Designing a minibinder against a Clostridium DUF1292 protein

The target is a DUF1292 domain-containing protein from Clostridium.

Target sequence: MEKVFSFRDENGNVVKYKVKEHVEVGKNEYVIMCPENSCANYEVFRFEKEELDLVEDSDELSRIKAVSKVL

Starting binder: MEKKRIYYITARVTYPDGRVRDYDASITVPDDDDDDEEFIIRLGVDLFYALLRRRIRRRGDAAEITFVVRRDGDGDYIYYRTAYIRARRRQ

A model of the two together, with the target as the first chain:
Amino acid sequence: MEKVFSFRDENGNVVKYKVKEHVEVGKNEYVIMCPENSCANYEVFRFEKEELDLVEDSDELSRIKAVSKVL
Amino acid sequence: MEKKRIYYITARVTYPDGRVRDYDASITVPDDDDDDEEFIIRLGVDLFYALLRRRIRRRGDAAEITFVVRRDGDGDYIYYRTAYIRARRRQ
């Protein structure tokens, strides 16, 4: 069973994400998640001190995919 | 096993003009999840911040955001953090 993050946006809509995996690659820490109703569309975030940044770089994604159990 | 742990997160956004807006989020954790509480809280707050920051920045706004976290069934806050979003110069 997975952690679920739920957020109420500015329009009152509830958005839910499943937290699928937490991995370390090199010195970086990542979380992989998907919208609750669309888990074919994974989003990968890098922990960056006090924030999460969306990972968009293909080389970085490839390194994460190499260790991920879900990607 | 059949029990879930829920952490409620309130983000109070204060804009430079003094307006205040509260947003709500939660992170629900299966009872058999063995990640420590500190990590779960950090994950929830960091994720909430990333989503709010993206929305606030899209409007070009500055803001102060204060996060407070409590466990389901608890009256006391177990975590507190303040973050600041600077106004973006027109790009």
């Amino acid at each position: 069973m997975e952690k679920v993050f739920s957020f109420r946006d500015e329009n009152g809509n509830v958005v839910k994400y499943k937290v699928k995996e937490h991995v370390e690659v090199g010195k970086n820490e990542y979380v992989i998640m998907c919208p609750e109703n669309s888990c074919a569309n994974y989003e990968v975030f890098r922990f960056e001190k006090e924030e999460l940044d969306l990972v968009e770089d293909s080389d970085e994604l490839s390194r994460i995919k190499a260790v991920s159990k879900v990607l | 096993m059949e029990k879930k742990r829920i952490y409620y997160i309130t983000a109070r956004v204060t804009y430079p003009d003094g307006r205040v807006r509260d947003y709500d989020a939660s992170i629900t954790v299966p009872d058999d999840d063995d990640d420590d509480e500190e990590f779960i809280i950090r994950l929830g707050v960091d994720l909430f911040y990333a989503l709010l920051r993206r929305r606030i920045r899209r409007r070009g706004d500055a803001a102060e955001i204060t996060f407070v976290v409590r466990r389901d069934g608890d009256g006391d806050y177990i975590y507190y953090r303040t973050a600041y979003i600077r106004a973006r110069r027109r790009q």

All structures and binding effects here are predicted by a model, so experiments might show something different.

What does L47I do in the binder's helix? The starting leucine rests against target residues F5, M33 and L52.

Result: The substitution is predicted to be harmless, and the starting design remains the baseline. Isoleucine keeps target F5 and M33 but loses target L52, so reshaping this side chain without enlarging it seems to matter little.

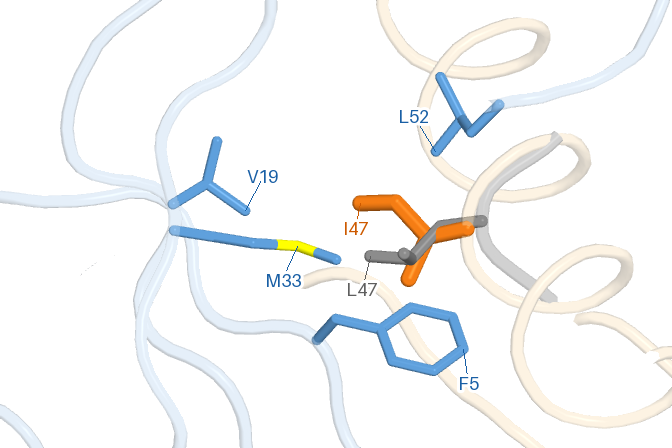
L47I beside target F5, V19, M33 and L52, with the old side chain in gray, the new one in orange and target residues in blue. Only one of the repeated predictions is pictured each time, with dashes for its possible hydrogen bonds; a bond that most other predictions lack is treated as absent in the text.

How does A50V fare, a turn further along the helix? The binder's alanine only grazes target L52.

Result: This variant scores level with the baseline and is not kept. Valine makes fuller contact with target L52, apparently too small an addition to count.

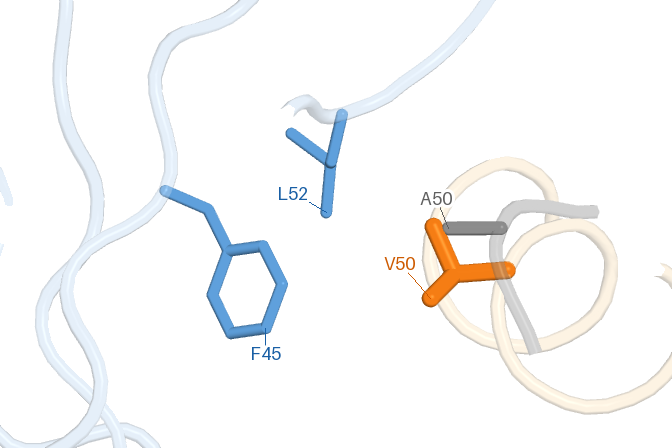
A50V with target F45 and L52.

What about A25Q together with I40Q? A25, on the binder's second strand, lies against target F5 and F7, while I40 in its helix brushes target K3.

Result: The calculation strongly disfavors the pair. Binder Q25 meets target S6 and F7 but not F5, and binder Q40 leans on target K3. A larger, polar side chain may fit poorly beside the aromatic rings, though either substitution could be responsible.

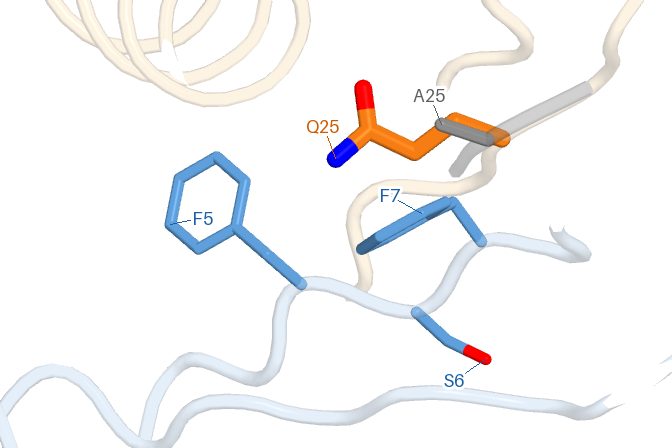
A25Q with target F5, S6 and F7.

What happens with L47F? This is again the binder leucine that touches target F5, M33 and L52.

Result: The variant scores far above the baseline and replaces it. Phenylalanine keeps those partners and also reaches target Y17 and F45. Its broad ring probably fills this hydrophobic patch on the target's strands more completely than leucine or isoleucine can.

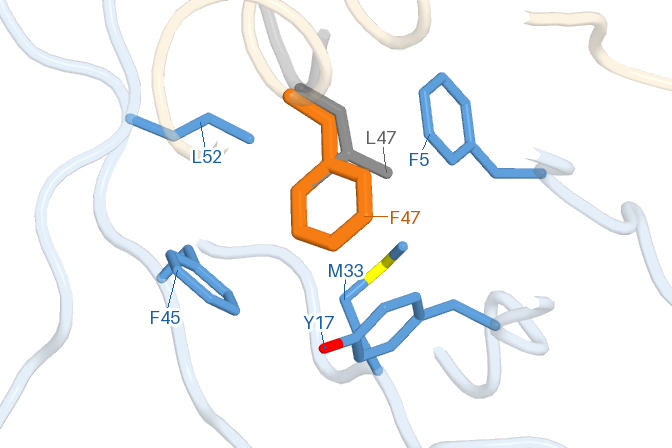
L47F with target F5, Y17, M33, F45 and L52.

How does the binder respond to L52A? Its own L52, in the helix, sits against target F7.

Result: The substitution is predicted to be very harmful. Alanine has no lasting contact with the target, and binder Y23 and F48 also lose touch with target F7. The leucine likely holds together a hydrophobic cluster around that ring.

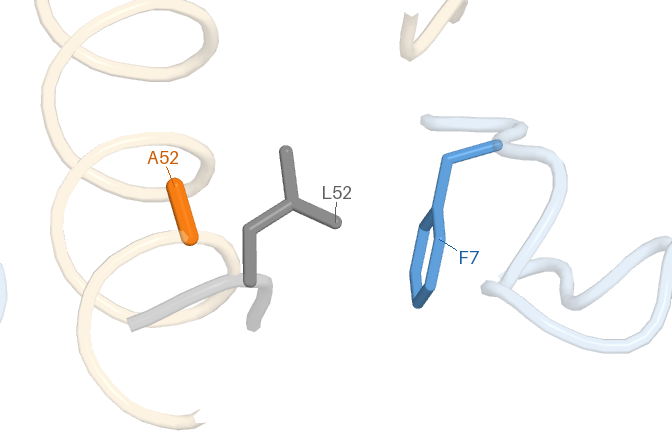
Binder L52A with target F7.

What is the effect of K4R? This loop lysine near the binder's N-terminus makes only glancing contact with target M1.

Result: The calculation is indifferent, and the baseline stands. Arginine finds no steady partner, which suggests that either positive side chain adds little to the interface.

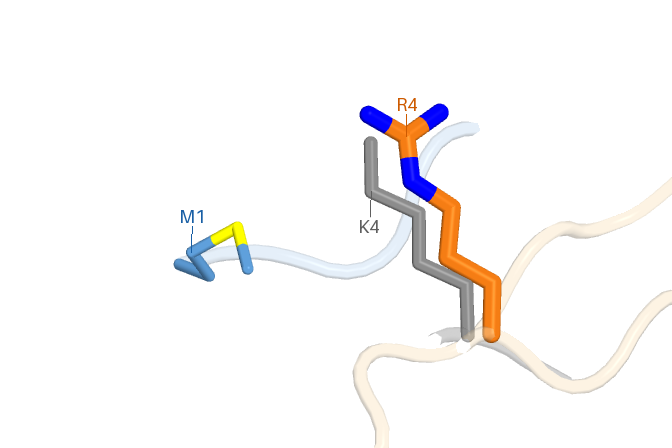
K4R with target M1.

And E2Q, in the same binder loop? The glutamate lies against target M1.

Result: It scores about the same as the baseline and is set aside. Glutamine gives up the contact, so that contact appears dispensable.

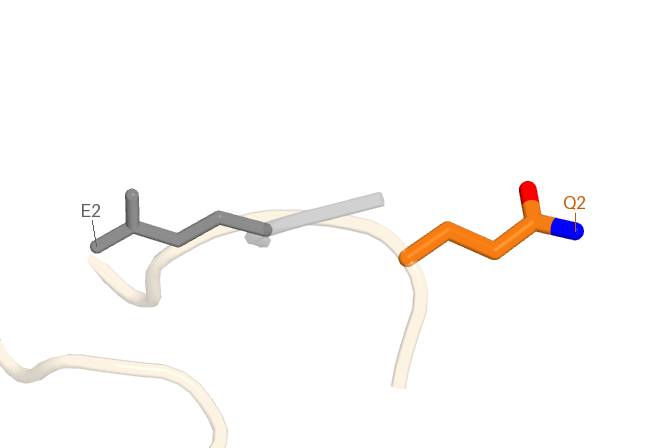
E2Q, with the old binder laid onto the new pose and no target residue near enough to draw.

What comes of combining D46A and Y49Q in the helix? Binder D46 touches target E51 and L52, and binder Y49 also rests on target E51.

Result: The pair is predicted to be helpful, and both substitutions join L47F in the baseline. Alanine keeps the aspartate's contacts, while glutamine hydrogen-bonds to target E51. Removing a negative charge beside that glutamate and offering it a hydrogen bond donor are both plausible gains, but their shares cannot be separated.

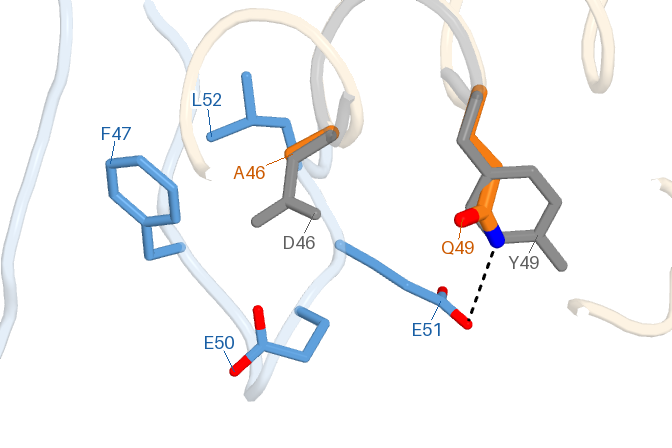
D46A and Y49Q with target F47, E50, E51 and L52.

What does R81P do on the binder's fourth strand? The arginine lies against target E50.

Result: This variant scores far below the baseline. Proline makes no steady contact with the target. It also lacks a backbone NH and restricts backbone angles, so it may disturb the strand as well as removing a positive charge near an acidic residue.

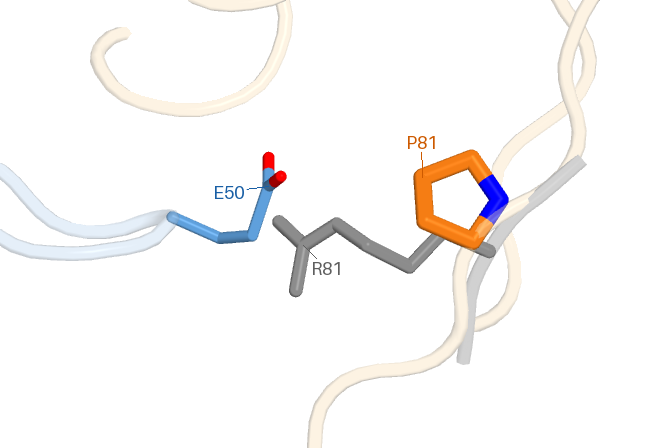
R81P with target E50.

How do F47K and R59Q fare together? Binder F47 sits among target F5, Y17, M33, F45 and L52, whereas R59, further along the binder's helix, has no steady partner in the baseline.

Result: The combination is disfavored by the calculation. Lysine retains most of the ring's neighbors but loses target F45, and glutamine stays unengaged. Placing a charge in a hydrophobic patch is the likelier cause, although it is not tested alone.

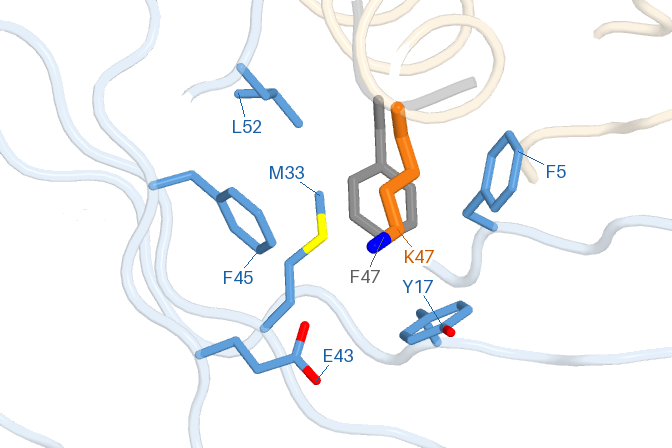
Binder F47K with target F5, Y17, M33, E43, F45 and L52.

What about F48M with R59K? In the binder's helix, F48 contacts target F5 and F7, while R59 has no regular contact.

Result: The pair is predicted to be harmless but is not carried forward. Methionine reaches the same target rings, and lysine remains free. A flexible hydrophobic side chain seems able to stand in for the ring at position 48.

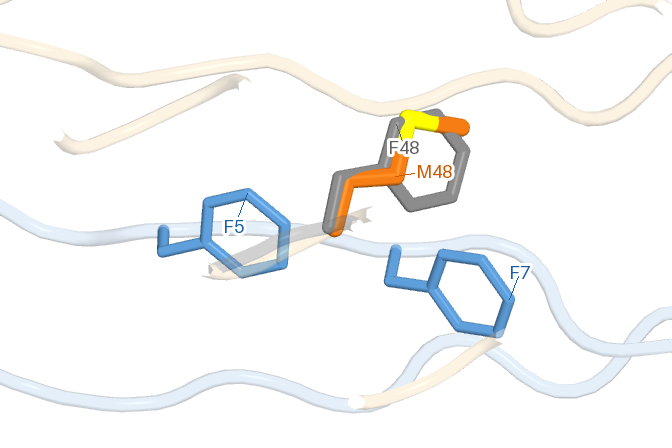
F48M with target F5 and F7.

What follows from K4E plus Q49R? The binder's loop residue K4 skims target M1, and its helix residue Q49 hydrogen-bonds to target E51.

Result: Together they are predicted to be very harmful. The glutamate still only skims target M1, while the arginine forms a salt bridge with target E51. Nearby, binder R53 loses its hydrogen bond to the backbone of target L52, and binder R54 its salt bridge with target E43. These losses may contribute, but the contacts do not clearly explain so large a drop.

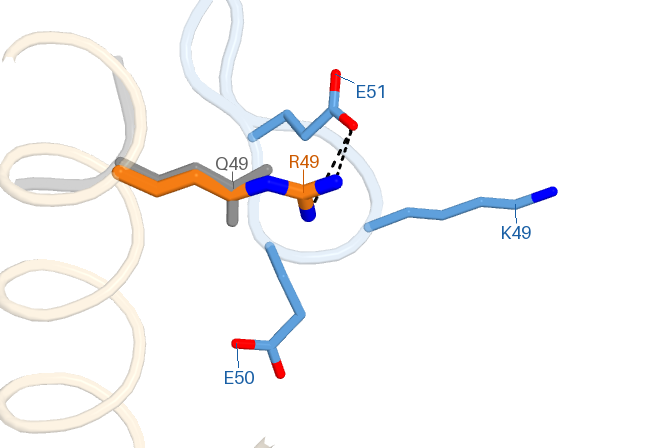
Q49R with target K49, E50 and E51.

How does the design respond to R21A and R53E? R21, on the binder's second strand, touches target E10 and hydrogen-bonds to its backbone. Binder R53, in the helix, forms salt bridges with target E51 and D53 and a hydrogen bond to the backbone of target L52.

Result: The variant scores below the baseline. Neither new residue holds on to the target. Both substitutions remove positive charge near acidic residues, and the new glutamate may add repulsion, so either could account for the decline.

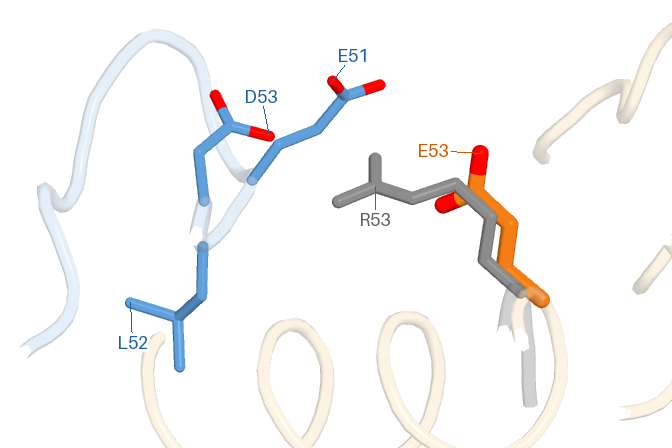
R53E with target E51, L52 and D53.

What does D35E change? This aspartate in a binder loop rests against target K3 and forms a salt bridge with it.

Result: The calculation disfavors it. Glutamate keeps the salt bridge and adds a hydrogen bond to target H22, but binder P30 slips off target K3 and binder L51 off target Y17. The longer side chain may shift how the binder sits.

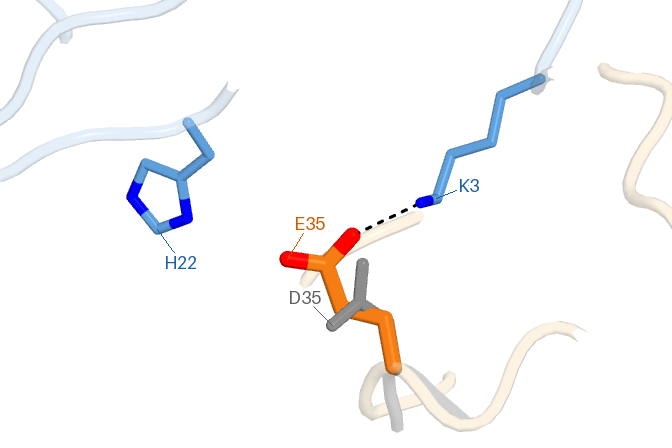
D35E with target K3 and H22.

What happens when A25W is paired with A50L? The binder's strand alanine, A25, contacts target F5 and F7, and its helix alanine, A50, just reaches target F45 and L52.

Result: The pair scores far below the baseline. Leucine settles against target L52, but tryptophan leaves the aromatic rings and merely brushes target R8. The backbone hydrogen bond between binder D24 and target R8 also disappears. Bulk at position 25 probably pries the strands apart, though a cost from A50L cannot be excluded.

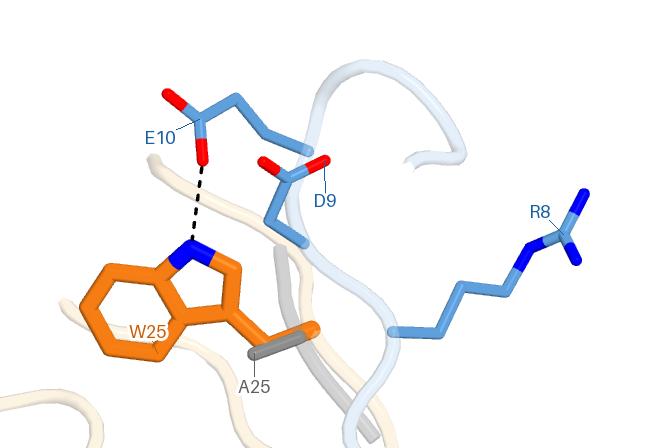
A25W with target R8, D9 and E10, the old binder laid onto the new pose.

How does F47V fare? The binder's phenylalanine spans target F5, Y17, M33, F45 and L52.

Result: Valine is predicted to be harmful. It keeps target F5, M33 and L52 but misses Y17 and F45, the same target residues that L47F brings within reach. Size and shape appear to matter here as well as hydrophobicity.

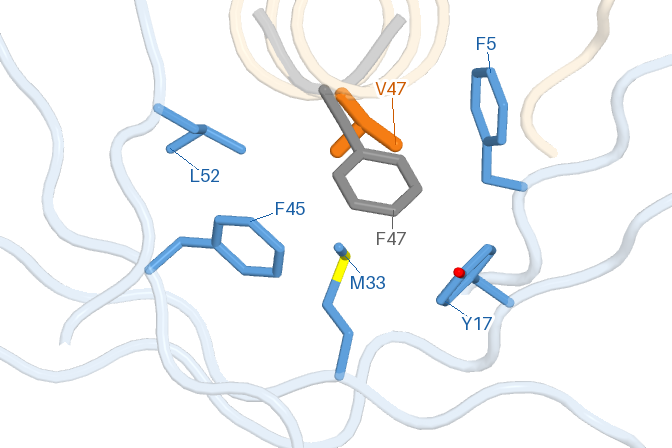
Binder F47V with target F5, Y17, M33, F45 and L52.

What about P30A alongside Q49Y? The binder's loop proline lies across target M1, E2 and K3, and its Q49 hydrogen-bonds to target E51.

Result: This variant is disfavored by the calculation. Alanine retains only target M1, and the restored tyrosine touches target E51 without the hydrogen bond. Reduced coverage of the target's N-terminus, the missing bond, or both could explain it.

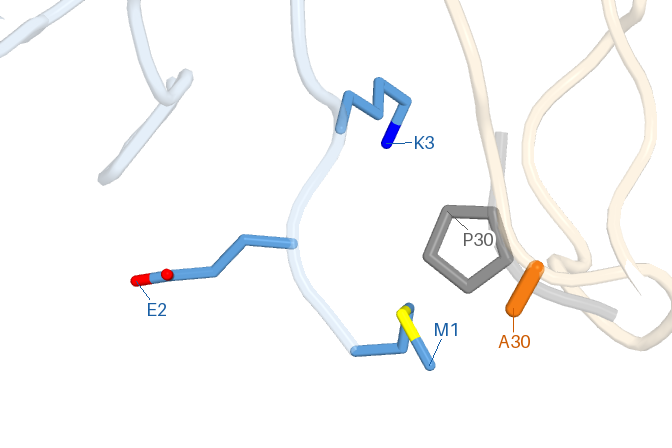
P30A with target M1, E2 and K3.

What is the effect of S26Y on the binder's second strand? The serine pairs with target S6 through a backbone hydrogen bond.

Result: Tyrosine scores below serine. It preserves the bond and adds contact with target S6, yet binder A25 and F48 lose target F5 as binder I27 and L43 pick it up. The bulky ring may push the neighboring hydrophobic contacts into a less favorable arrangement.

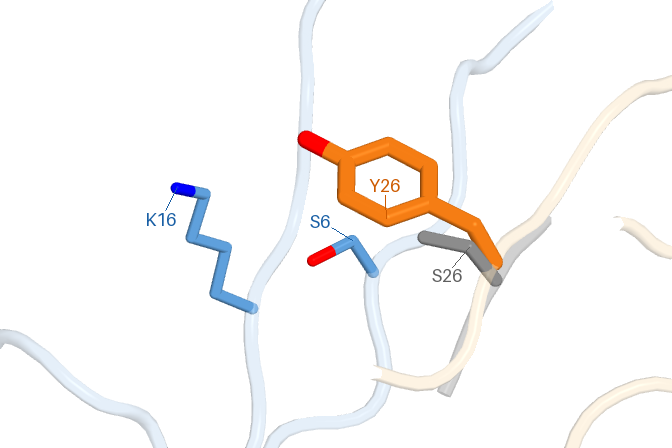
S26Y with target S6 and K16.

What do T28I and A46G do together? The binder's strand residue T28 shares a backbone hydrogen bond with target V4, and its helix residue A46 touches target E51 and L52.

Result: They are predicted to be harmless, and the baseline is unchanged. Isoleucine keeps the bond, which needs no particular side chain, while glycine only grazes target E50 and L52. The alanine's own contacts seem to contribute little.

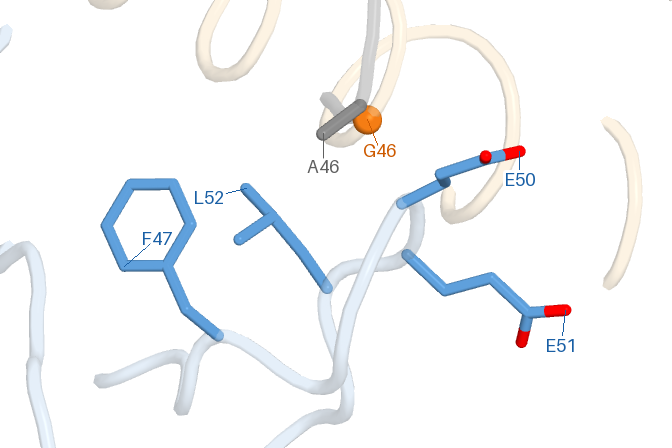
A46G with target F47, E50, E51 and L52.

The best design overall carries D46A, L47F and Y49Q. It scores far above the starting binder, and its interface is predicted with confidence.

Final binder: MEKKRIYYITARVTYPDGRVRDYDASITVPDDDDDDEEFIIRLGVAFFQALLRRRIRRRGDAAEITFVVRRDGDGDYIYYRTAYIRARRRQ

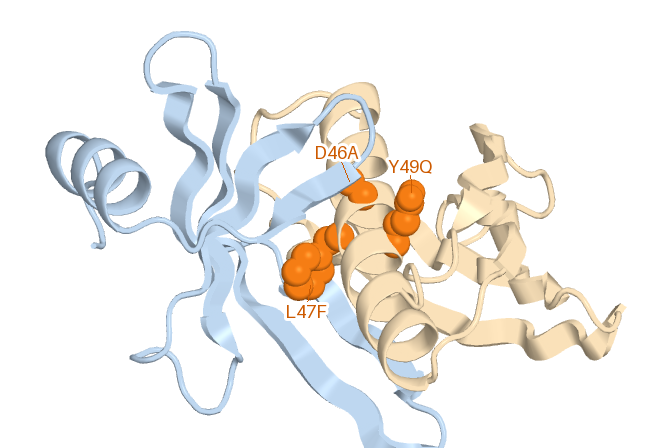
The final complex, with the target in pale blue, the binder in pale orange and the side chains changed by D46A, L47F and Y49Q as orange spheres.

Against this target, the predictions favor a binder that pairs a strand with target V4, S6 and R8 and lays a helix over the adjoining hydrophobic surface. The clearest preference is for phenylalanine at binder position 47, where it reaches target Y17 and F45. Binder position 52 does much better with leucine than alanine against target F7, while position 48 appears to accept phenylalanine or methionine. On the pairing strand, the favored residues are small: alanine at 25 and serine at 26.

Around the target's acidic E50, E51 and D53, the calculation favors a small, uncharged binder residue at 46 combined with glutamine at 49, and arginines retained at 53 and 81. Near target K3, it prefers aspartate at binder position 35 and possibly proline at 30.

The predictions argue against bulk on the pairing strand at 25 or 26, smaller or charged residues at 47, proline at 81 and, probably, a negative charge at 53. An added salt bridge or hydrogen bond is no guarantee of better predicted binding, since variants that gain one can still lose ground overall.